# Nanobody changes against a putative pre-16S rRNA nuclease

The target is a putative pre-16S rRNA nuclease from Candidatus Daviesbacteria.

Target sequence: MKYLGVDFGLKKIGLAISEGSFATPFEVLHIKNKKDALQKILQVVEKEEINEIIMGLPDSGIRFKILKFANKLRLIASVKIVEETLTSHNAKRQMIETGLGKKKRTEEDAYSAALILQDYLDNL

Starting nanobody, numbered sequentially: QVQLVESGGGLVRTGGSLRLSCAASGSIEFDYLFKWYRQAPGLQREWIATIFEGDLIAYASSVEGRFTGSRENEETVYLYLNNLEPEDTAVYYCEVRLGIGLPMYWGQGTQVTVSS

Co-folded model of the target and the binder:
Amino acid sequence: MKYLGVDFGLKKIGLAISEGSFATPFEVLHIKNKKDALQKILQVVEKEEINEIIMGLPDSGIRFKILKFANKLRLIASVKIVEETLTSHNAKRQMIETGLGKKKRTEEDAYSAALILQDYLDNL
Amino acid sequence: QVQLVESGGGLVRTGGSLRLSCAASGSIEFDYLFKWYRQAPGLQREWIATIFEGDLIAYASSVEGRFTGSRENEETVYLYLNNLEPEDTAVYYCEVRLGIGLPMYWGQGTQVTVSS
Repeated sequence: MKYLGVDFGLKKIGLAISEGSFATPFEVLHIKNKKDALQKILQVVEKEEINEIIMGLPDSGIRFKILKFANKLRLIASVKIVEETLTSHNAKRQMIETGLGKKKRTEEDAYSAALILQDYLDNL
Repeated sequence: QVQLVESGGGLVRTGGSLRLSCAASGSIEFDYLFKWYRQAPGLQREWIATIFEGDLIAYASSVEGRFTGSRENEETVYLYLNNLEPEDTAVYYCEVRLGIGLPMYWGQGTQVTVSS
């Protein structure tokens, strides 16, 4: 069972991959629009043979946009939504910022995706 | 219920080109996800291309740059095979998926043979 963790953003999307019980940061997609995002994720899903997408849903202002995007993704793979509380989301971001330092901020979204995916895997 | 018919296969020399088509019959009230696969003798079925939501297309690395997918209409897709090599010899299959948890449909395949 191969999983793709997704941390959705309007300009950047963080990706993480797991083939077992451990999630690994995979890639950060820089996107122009929603169609571009779908195309790039489709490439990853097919090339990496992803069975299930795990998508974080923070208690934030882009929640509706995330749900709409997840519905489109369901045409190409199984999608599970994992709810994030504001406290949990902020704690994960704070851990990433503290652990990565300033020079690694461009990788932050992939680490966030790995944390989302790892949390899902730990609760199976 | 959806039925699929692949066509356009044949015998071609190395460097040649073919156009495969896949026609689906049935109601098209939902977006179809079309995939192309191939299977050479003694090998497992290999994914080649996916056509998703109109012109959104993904390719396997083995055919990227040589094969081009397109959608004619809601029921028909094409796969243009260019710069064919003997290793491309296989039966080419079309798959249609209506959505996760819904039935998938396969055609009977069309033979492509590339001679040296």

All structures and binding effects here were computed, not measured.

## Round 1: aspartate 55 to asparagine, leucine 56 to phenylalanine, isoleucine 57 to threonine, tyrosine 59 to threonine

These binder residues sat in CDR2 and had no assignable contacts, since the starting design could not be placed reliably on the target. When the changes were introduced, the predicted complex was weaker. The variant had no trustworthy pose either, so contacts offered no explanation.

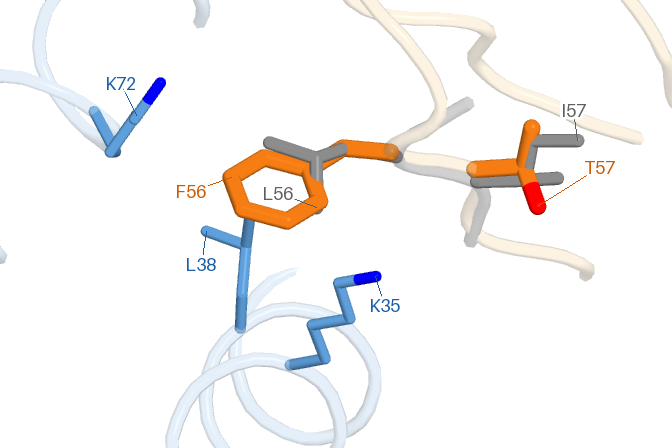
Leucine 56 to phenylalanine and isoleucine 57 to threonine, overlaid near target Lys35, Leu38 and Lys72, with old side chains gray, new ones orange and target residues blue. Only one of the repeated predictions is pictured each time, with dashes for its possible hydrogen bonds; the text follows the consensus of the predictions, so the two can differ.

## Round 2: threonine 50 to glutamate

Binder Thr50, also in CDR2, had no known partner. With glutamate there, the modelled hold on the target loosened. The pose stayed uncertain, leaving the cause open, and the starting design remained the running best.

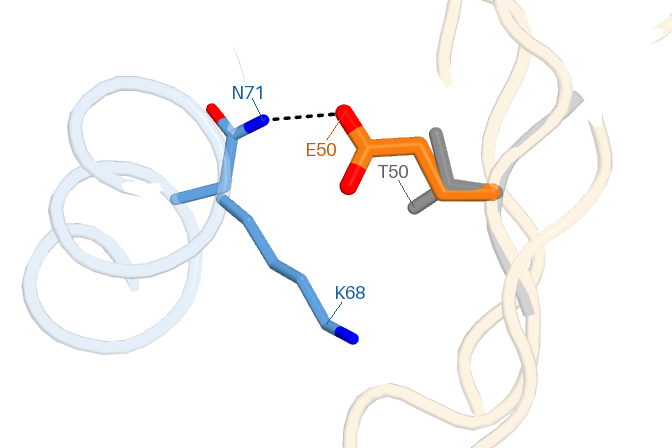
Threonine 50 to glutamate, overlaid near target Lys68 and Asn71.

## Round 3: leucine 56 to isoleucine

Binder Leu56 likewise had no dependable contacts. After the change, predicted affinity was far higher, and this became the running best.

A credible pose emerged, with Ile56 against target Lys35, Leu38 and Gln39 on a helix. Leucine and isoleucine are equally large, so shape probably mattered: branching nearer the backbone may have suited the surface formed by Leu38 and the carbon stems of its polar neighbours.

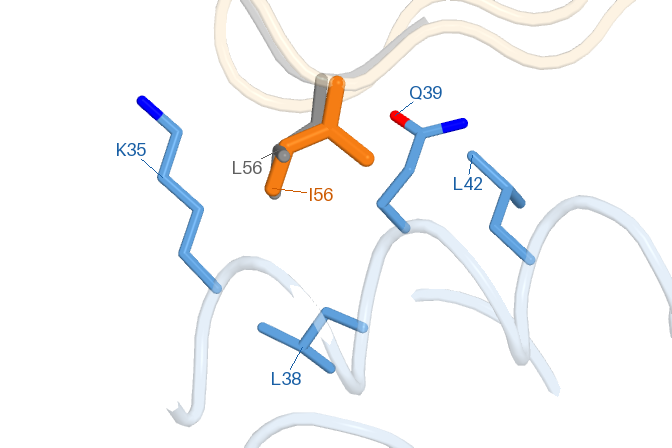
Leucine 56 to isoleucine, with target Lys35, Leu38, Gln39 and Leu42.

## Round 4: phenylalanine 52 to threonine

Binder Phe52, in CDR2, rested on target Leu75 and Ile76. The computed verdict on threonine was a large loss. Thr52 only grazed target Leu42, which suggested that hydrophobic packing had been given up with nothing to compensate.

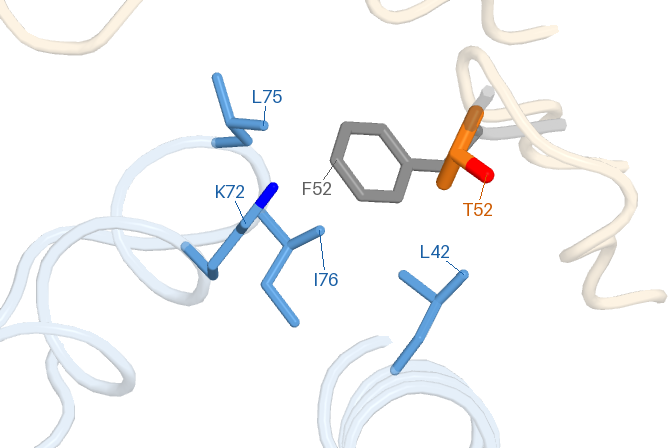
Phenylalanine 52 to threonine, with target Leu42, Leu75 and Ile76.

## Round 5: aspartate 31 to proline, phenylalanine 52 to serine, glycine 99 to valine, methionine 104 to serine

Binder Asp31 in CDR1 lay against target Leu75, and Phe52 against Leu75 and Ile76. Gly99 and Met104 in CDR3 had no lasting contacts. When these changes went in, the predicted complex was tighter, and all four were carried forward.

Val99 now packed against target Ala77, and binder Ile56 also reached Ile76. Pro31 brushed target Arg74, Ser52 brushed Leu75 and Ile76, and Ser104 found no partner. Two salt bridges disappeared, from binder Glu53 to target Lys72 and from binder Asp55 to target Lys35. New nonpolar packing may have outweighed those losses and the missing ring, but no single change could be credited.

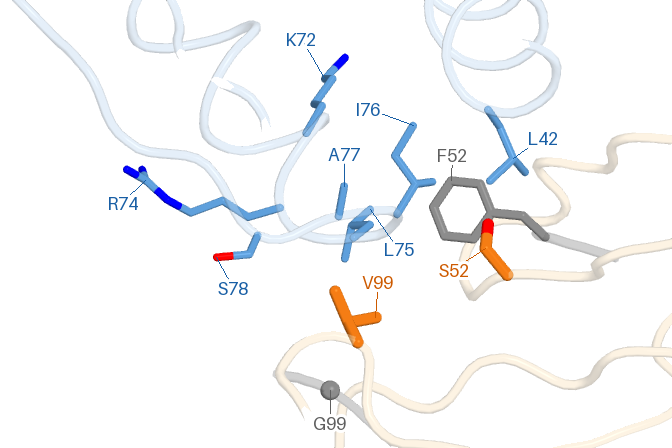
Phenylalanine 52 to serine and glycine 99 to valine, with target Leu75, Ile76 and Ala77.

## Round 6: proline 31 to aspartate, isoleucine 56 to arginine, isoleucine 57 to methionine, tyrosine 59 to isoleucine

Binder Ile56 nestled among target Lys35, Leu38, Gln39, Leu42 and Ile76. Pro31 skimmed Arg74, Ile57 skimmed Gln39 and Leu42, and the backbone of Tyr59 hydrogen-bonded to Gln43. With these changes, the predicted hold loosened sharply.

No reliable pose remained. Arginine was a plausible culprit, bringing positive charge into a greasy patch beside target Lys35, though it was not tested alone.

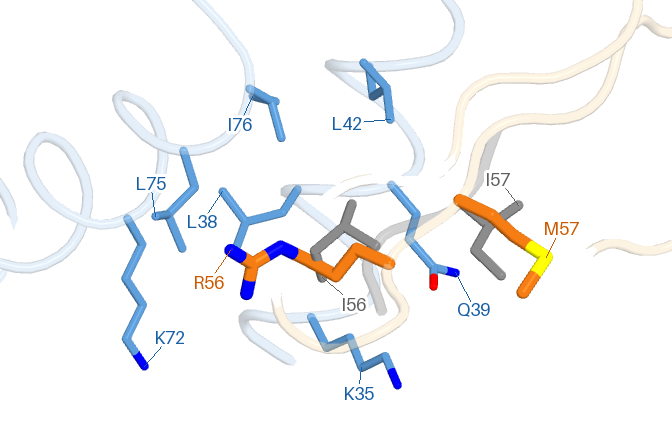
Isoleucine 56 to arginine and isoleucine 57 to methionine, on the earlier pose near target Lys35, Leu38 and Leu42.

## Round 7: proline 31 to threonine, lysine 35 to arginine, serine 52 to valine, aspartate 55 to glutamate

Binder Lys35 in CDR1 formed a salt bridge with target Glu46. The others touched the target lightly: Pro31 at Arg74, Ser52 at Leu75 and Ile76, and Asp55 at Lys35 and Gln39. After the changes, expected affinity was lower.

Arg35 kept the bridge and packed against Glu46, while Val52 packed against Leu42 and Leu75. Thr31 had no stable partner, and Glu55 just reached target Lys35. However, binder Ile56 lost Ile76 and Val99 lost Ala77, so the added bulk may have shifted the binder off more useful contacts.

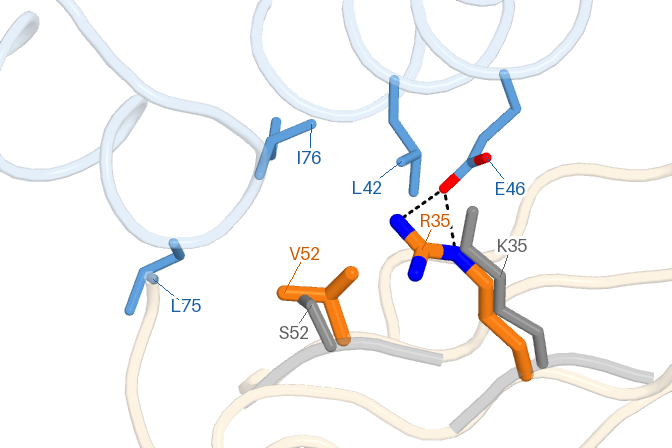
Serine 52 to valine and lysine 35 to arginine, with target Leu42, Glu46 and Leu75.

## Round 8: leucine 33 to isoleucine

Binder Leu33 in CDR1 made glancing contact with target Leu75 and Ile76. The prediction for isoleucine was a large loss. Ile33 packed against Ile76, but binder Val99 came away from Ala77. The different branching may have disturbed how CDR3 sat beside it.

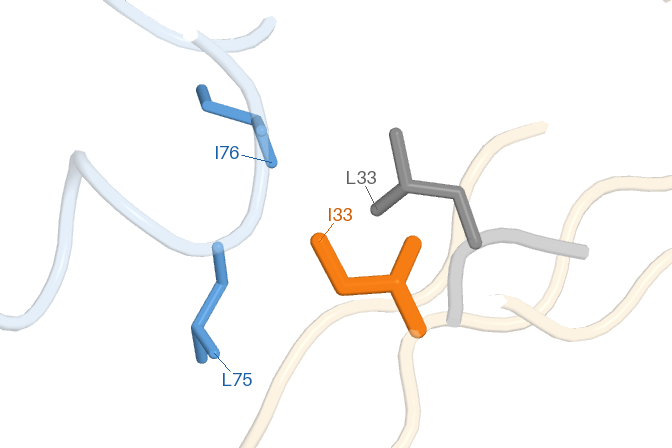
Leucine 33 to isoleucine, with target Leu75 and Ile76.

## Round 9: alanine 58 to valine

Binder Ala58 in CDR2 sat against target Leu42 and Gln43. When valine was introduced, the modelled complex was weaker.

Val58 kept both partners and binder Ile100 gained contact with Ala77, but Ile56 lost Ile76 and Val99 lost Ala77, as in round 7. Two extra methyl groups against the helix may have tilted the binder.

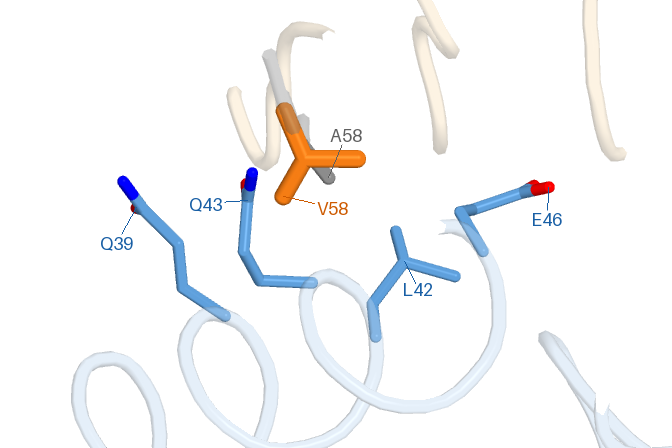
Alanine 58 to valine, with target Leu42 and Gln43.

## Round 10: serine 52 to tryptophan, isoleucine 57 to arginine, tyrosine 59 to alanine, valine 99 to leucine

Binder Ser52 lightly touched target Leu75 and Ile76, as Ile57 did Gln39 and Leu42. Tyr59 made its backbone bond to Gln43, and Val99 rested on Ala77. With these changes, the computed hold was much looser, and the pose became unreliable. Three side chains grew, so crowding was possible, but removing the tyrosine could also have been responsible.

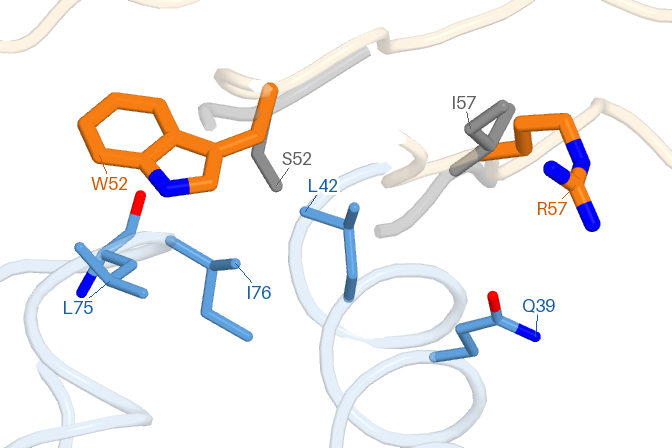
Serine 52 to tryptophan and isoleucine 57 to arginine, on the earlier pose near target Leu42, Leu75 and Ile76.

## Round 11: threonine 50 to serine, isoleucine 56 to glycine, isoleucine 57 to valine, tyrosine 59 to tryptophan

Binder Thr50 packed against target Leu42 and Glu46 and hydrogen-bonded to the latter. Ile56 filled its patch around Leu38, Ile57 grazed the helix, and Tyr59 bonded to Gln43. After the changes, predicted affinity was far lower, with no dependable pose. Glycine removed the side chain at 56 entirely, a likely contributor, though not an isolated one.

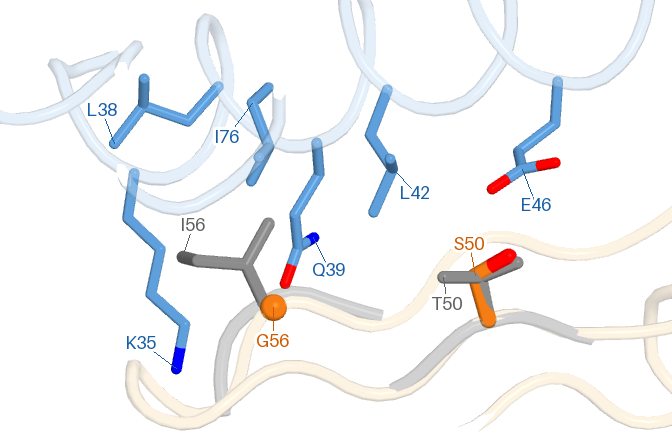
Isoleucine 56 to glycine and threonine 50 to serine, on the earlier pose near target Leu38, Leu42 and Glu46.

## Round 12: lysine 35 to histidine, threonine 50 to tyrosine, alanine 58 to valine, tyrosine 59 to phenylalanine

Binder Lys35 and Thr50 held target Glu46, Thr50 and Ala58 touched Leu42, and Ala58 and Tyr59 met Gln43. The modelled verdict was a heavy loss, and the binder could no longer be placed with confidence. Histidine, shorter and mostly uncharged, probably could not keep the salt bridge, and tyrosine may have crowded the helix. Val58 had already been unfavorable alone.

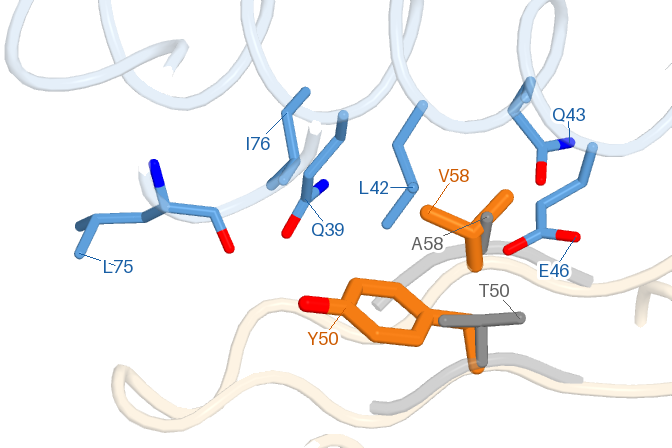
Threonine 50 to tyrosine and alanine 58 to valine, on the earlier pose near target Leu42, Gln43 and Glu46.

## Round 13: glutamate 29 to phenylalanine

Binder Glu29 in CDR1 had no persistent target contact. When phenylalanine replaced it, the predicted complex was weaker. Phe29 made none either, so the contacts did not explain the result.

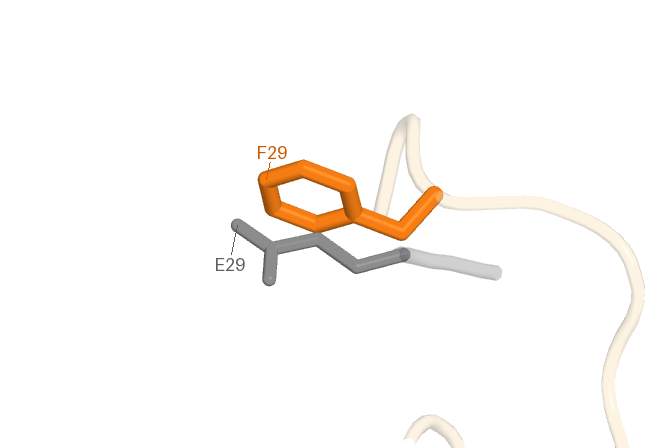
Glutamate 29 to phenylalanine, overlaid, with no target residue close enough to draw.

## Round 14: tyrosine 59 to leucine

Binder Tyr59 bonded to target Gln43 through its backbone. With leucine, the predicted hold loosened greatly, and no convincing pose was found.

Leucine has the same backbone groups, so the tyrosine side chain may have been supporting the binder's local shape. This also made position 59 a suspect in rounds 6, 10, 11 and 12.

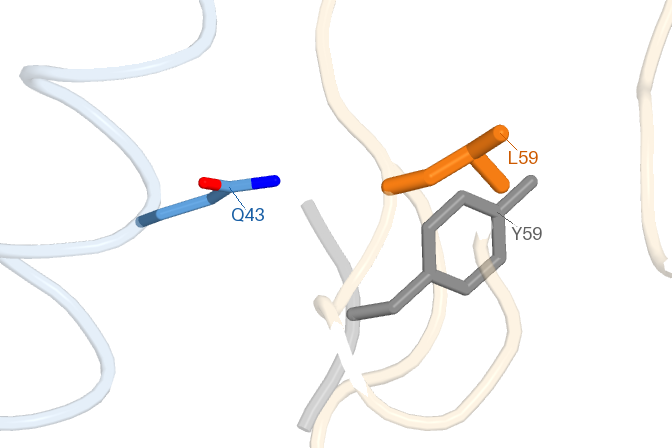
Tyrosine 59 to leucine, with target Gln43.

## Round 15: leucine 33 to proline, aspartate 55 to lysine, isoleucine 57 to aspartate, tyrosine 59 to phenylalanine

Binder Leu33 brushed target Leu75 and Ile76, Asp55 brushed Lys35 and Gln39, Ile57 brushed Gln39 and Leu42, and Tyr59 bonded to Gln43. After the changes, computed affinity was much lower and the pose unresolved. Proline could have distorted the backbone, Lys55 could have repelled target Lys35, and Asp57 put charge near Leu42, but these effects could not be separated.

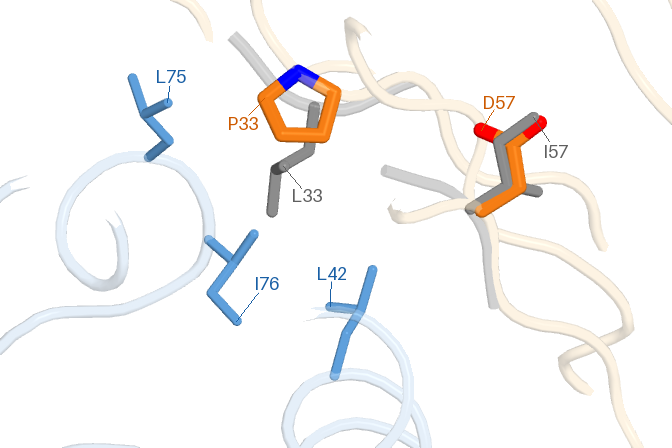
Leucine 33 to proline and isoleucine 57 to aspartate, on the earlier pose near target Leu42, Leu75 and Ile76.

## Round 16: isoleucine 100 to alanine

Binder Ile100 in CDR3 had no regular partner on the target. The predicted verdict on alanine was a gain, making this the running best. Ala100 had no partner either, so any benefit was presumably indirect, perhaps letting the loop settle around Val99.

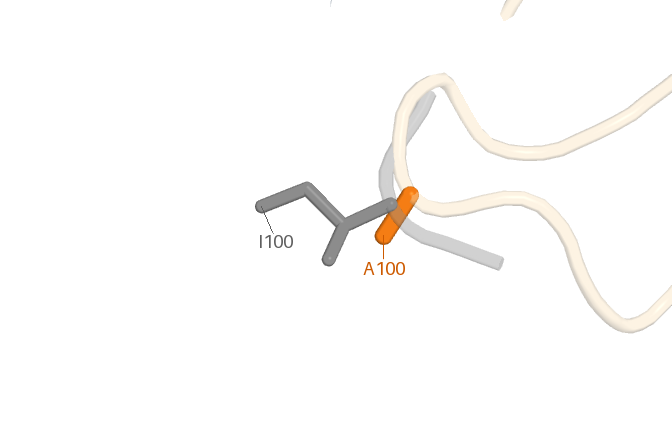
Isoleucine 100 to alanine, with no target residue close enough to draw.

## Round 17: proline 31 to alanine, aspartate 55 to alanine, isoleucine 56 to threonine, tyrosine 59 to proline

Binder Pro31 grazed target Arg74 and Leu75, and Asp55 grazed Lys35 and Gln39. Ile56 occupied its hydrophobic patch, and Tyr59 bonded to Gln43. When the changes were introduced, the modelled complex was far weaker and lacked a credible pose.

Threonine branches like isoleucine but is smaller and polar, while proline has no backbone NH and restricts the chain. Either could have contributed.

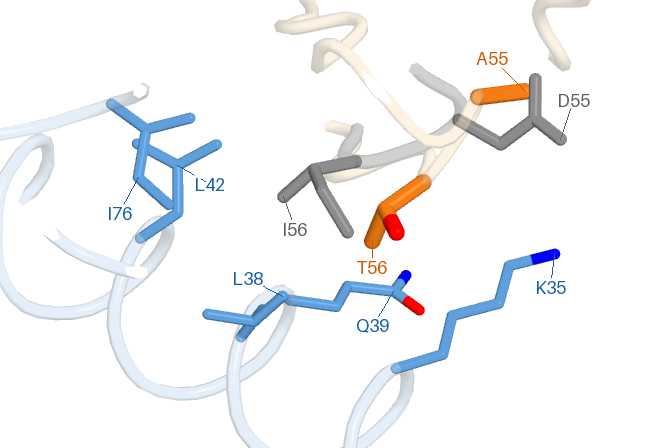
Isoleucine 56 to threonine and aspartate 55 to alanine, with target Lys35, Leu38 and Gln39.

## Round 18: glycine 101 to serine

Binder Gly101 in CDR3 made no sustained contact. With serine, the expected hold loosened. Ser101 also stayed clear of the target, although binder Leu33 gained packing against Ile76. The contacts did not account for the loss; the loop may have needed glycine's flexibility.

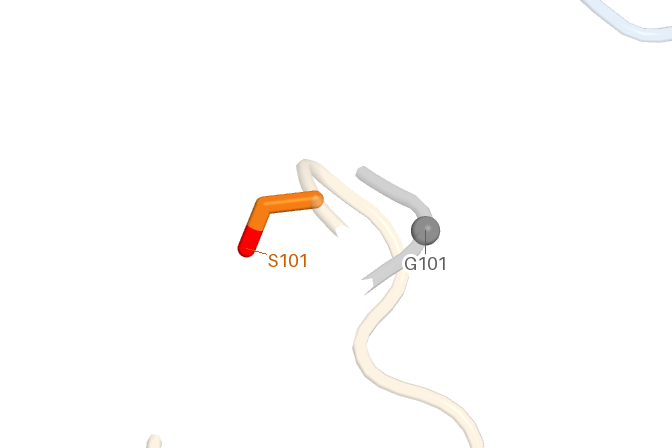
Glycine 101 to serine, overlaid, with no target residue close enough to draw.

## What this target wants from a binder

The overall best came from round 16: QVQLVESGGGLVRTGGSLRLSCAASGSIEFPYLFKWYRQAPGLQREWIATISEGDIIAYASSVEGRFTGSRENEETVYLYLNNLEPEDTAVYYCEVRLVAGLPSYWGQGTQVTVSS

It carried Pro31, Ser52, Ile56, Val99, Ala100 and Ser104. It was predicted to bind far better than the start, with a moderately confident interface.

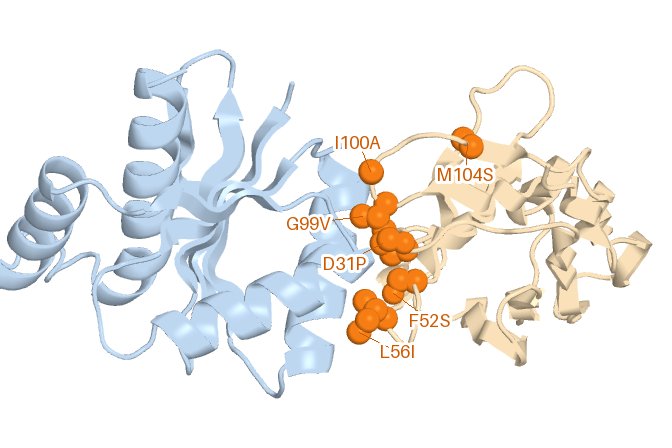
The final complex, with the target pale blue, the binder pale orange and side chains that differ from the start as orange spheres.

The predictions favored nonpolar packing across the target's Leu38, Leu42 and Ile76 surface. Binder position 56 was best served by isoleucine, the clearest single gain, with Val99 covering target Ile76 and Ala77. Target Glu46 was met by a positive charge from binder Lys35, a small hydroxyl side chain at Thr50, and packing from framework Trp47. Against target Gln43, the models preferred a small alanine at binder position 58 and tyrosine at 59. Off the interface, they favored alanine at 100 and glycine at 101.

They argued against replacing binder Tyr59, enlarging Ala58 or rebranching Leu33. Charged, polar or absent side chains at 56 also fared badly, though only alongside other changes. Above all, a new contact was not predicted to help when it cost the packing of Ile56 or Val99.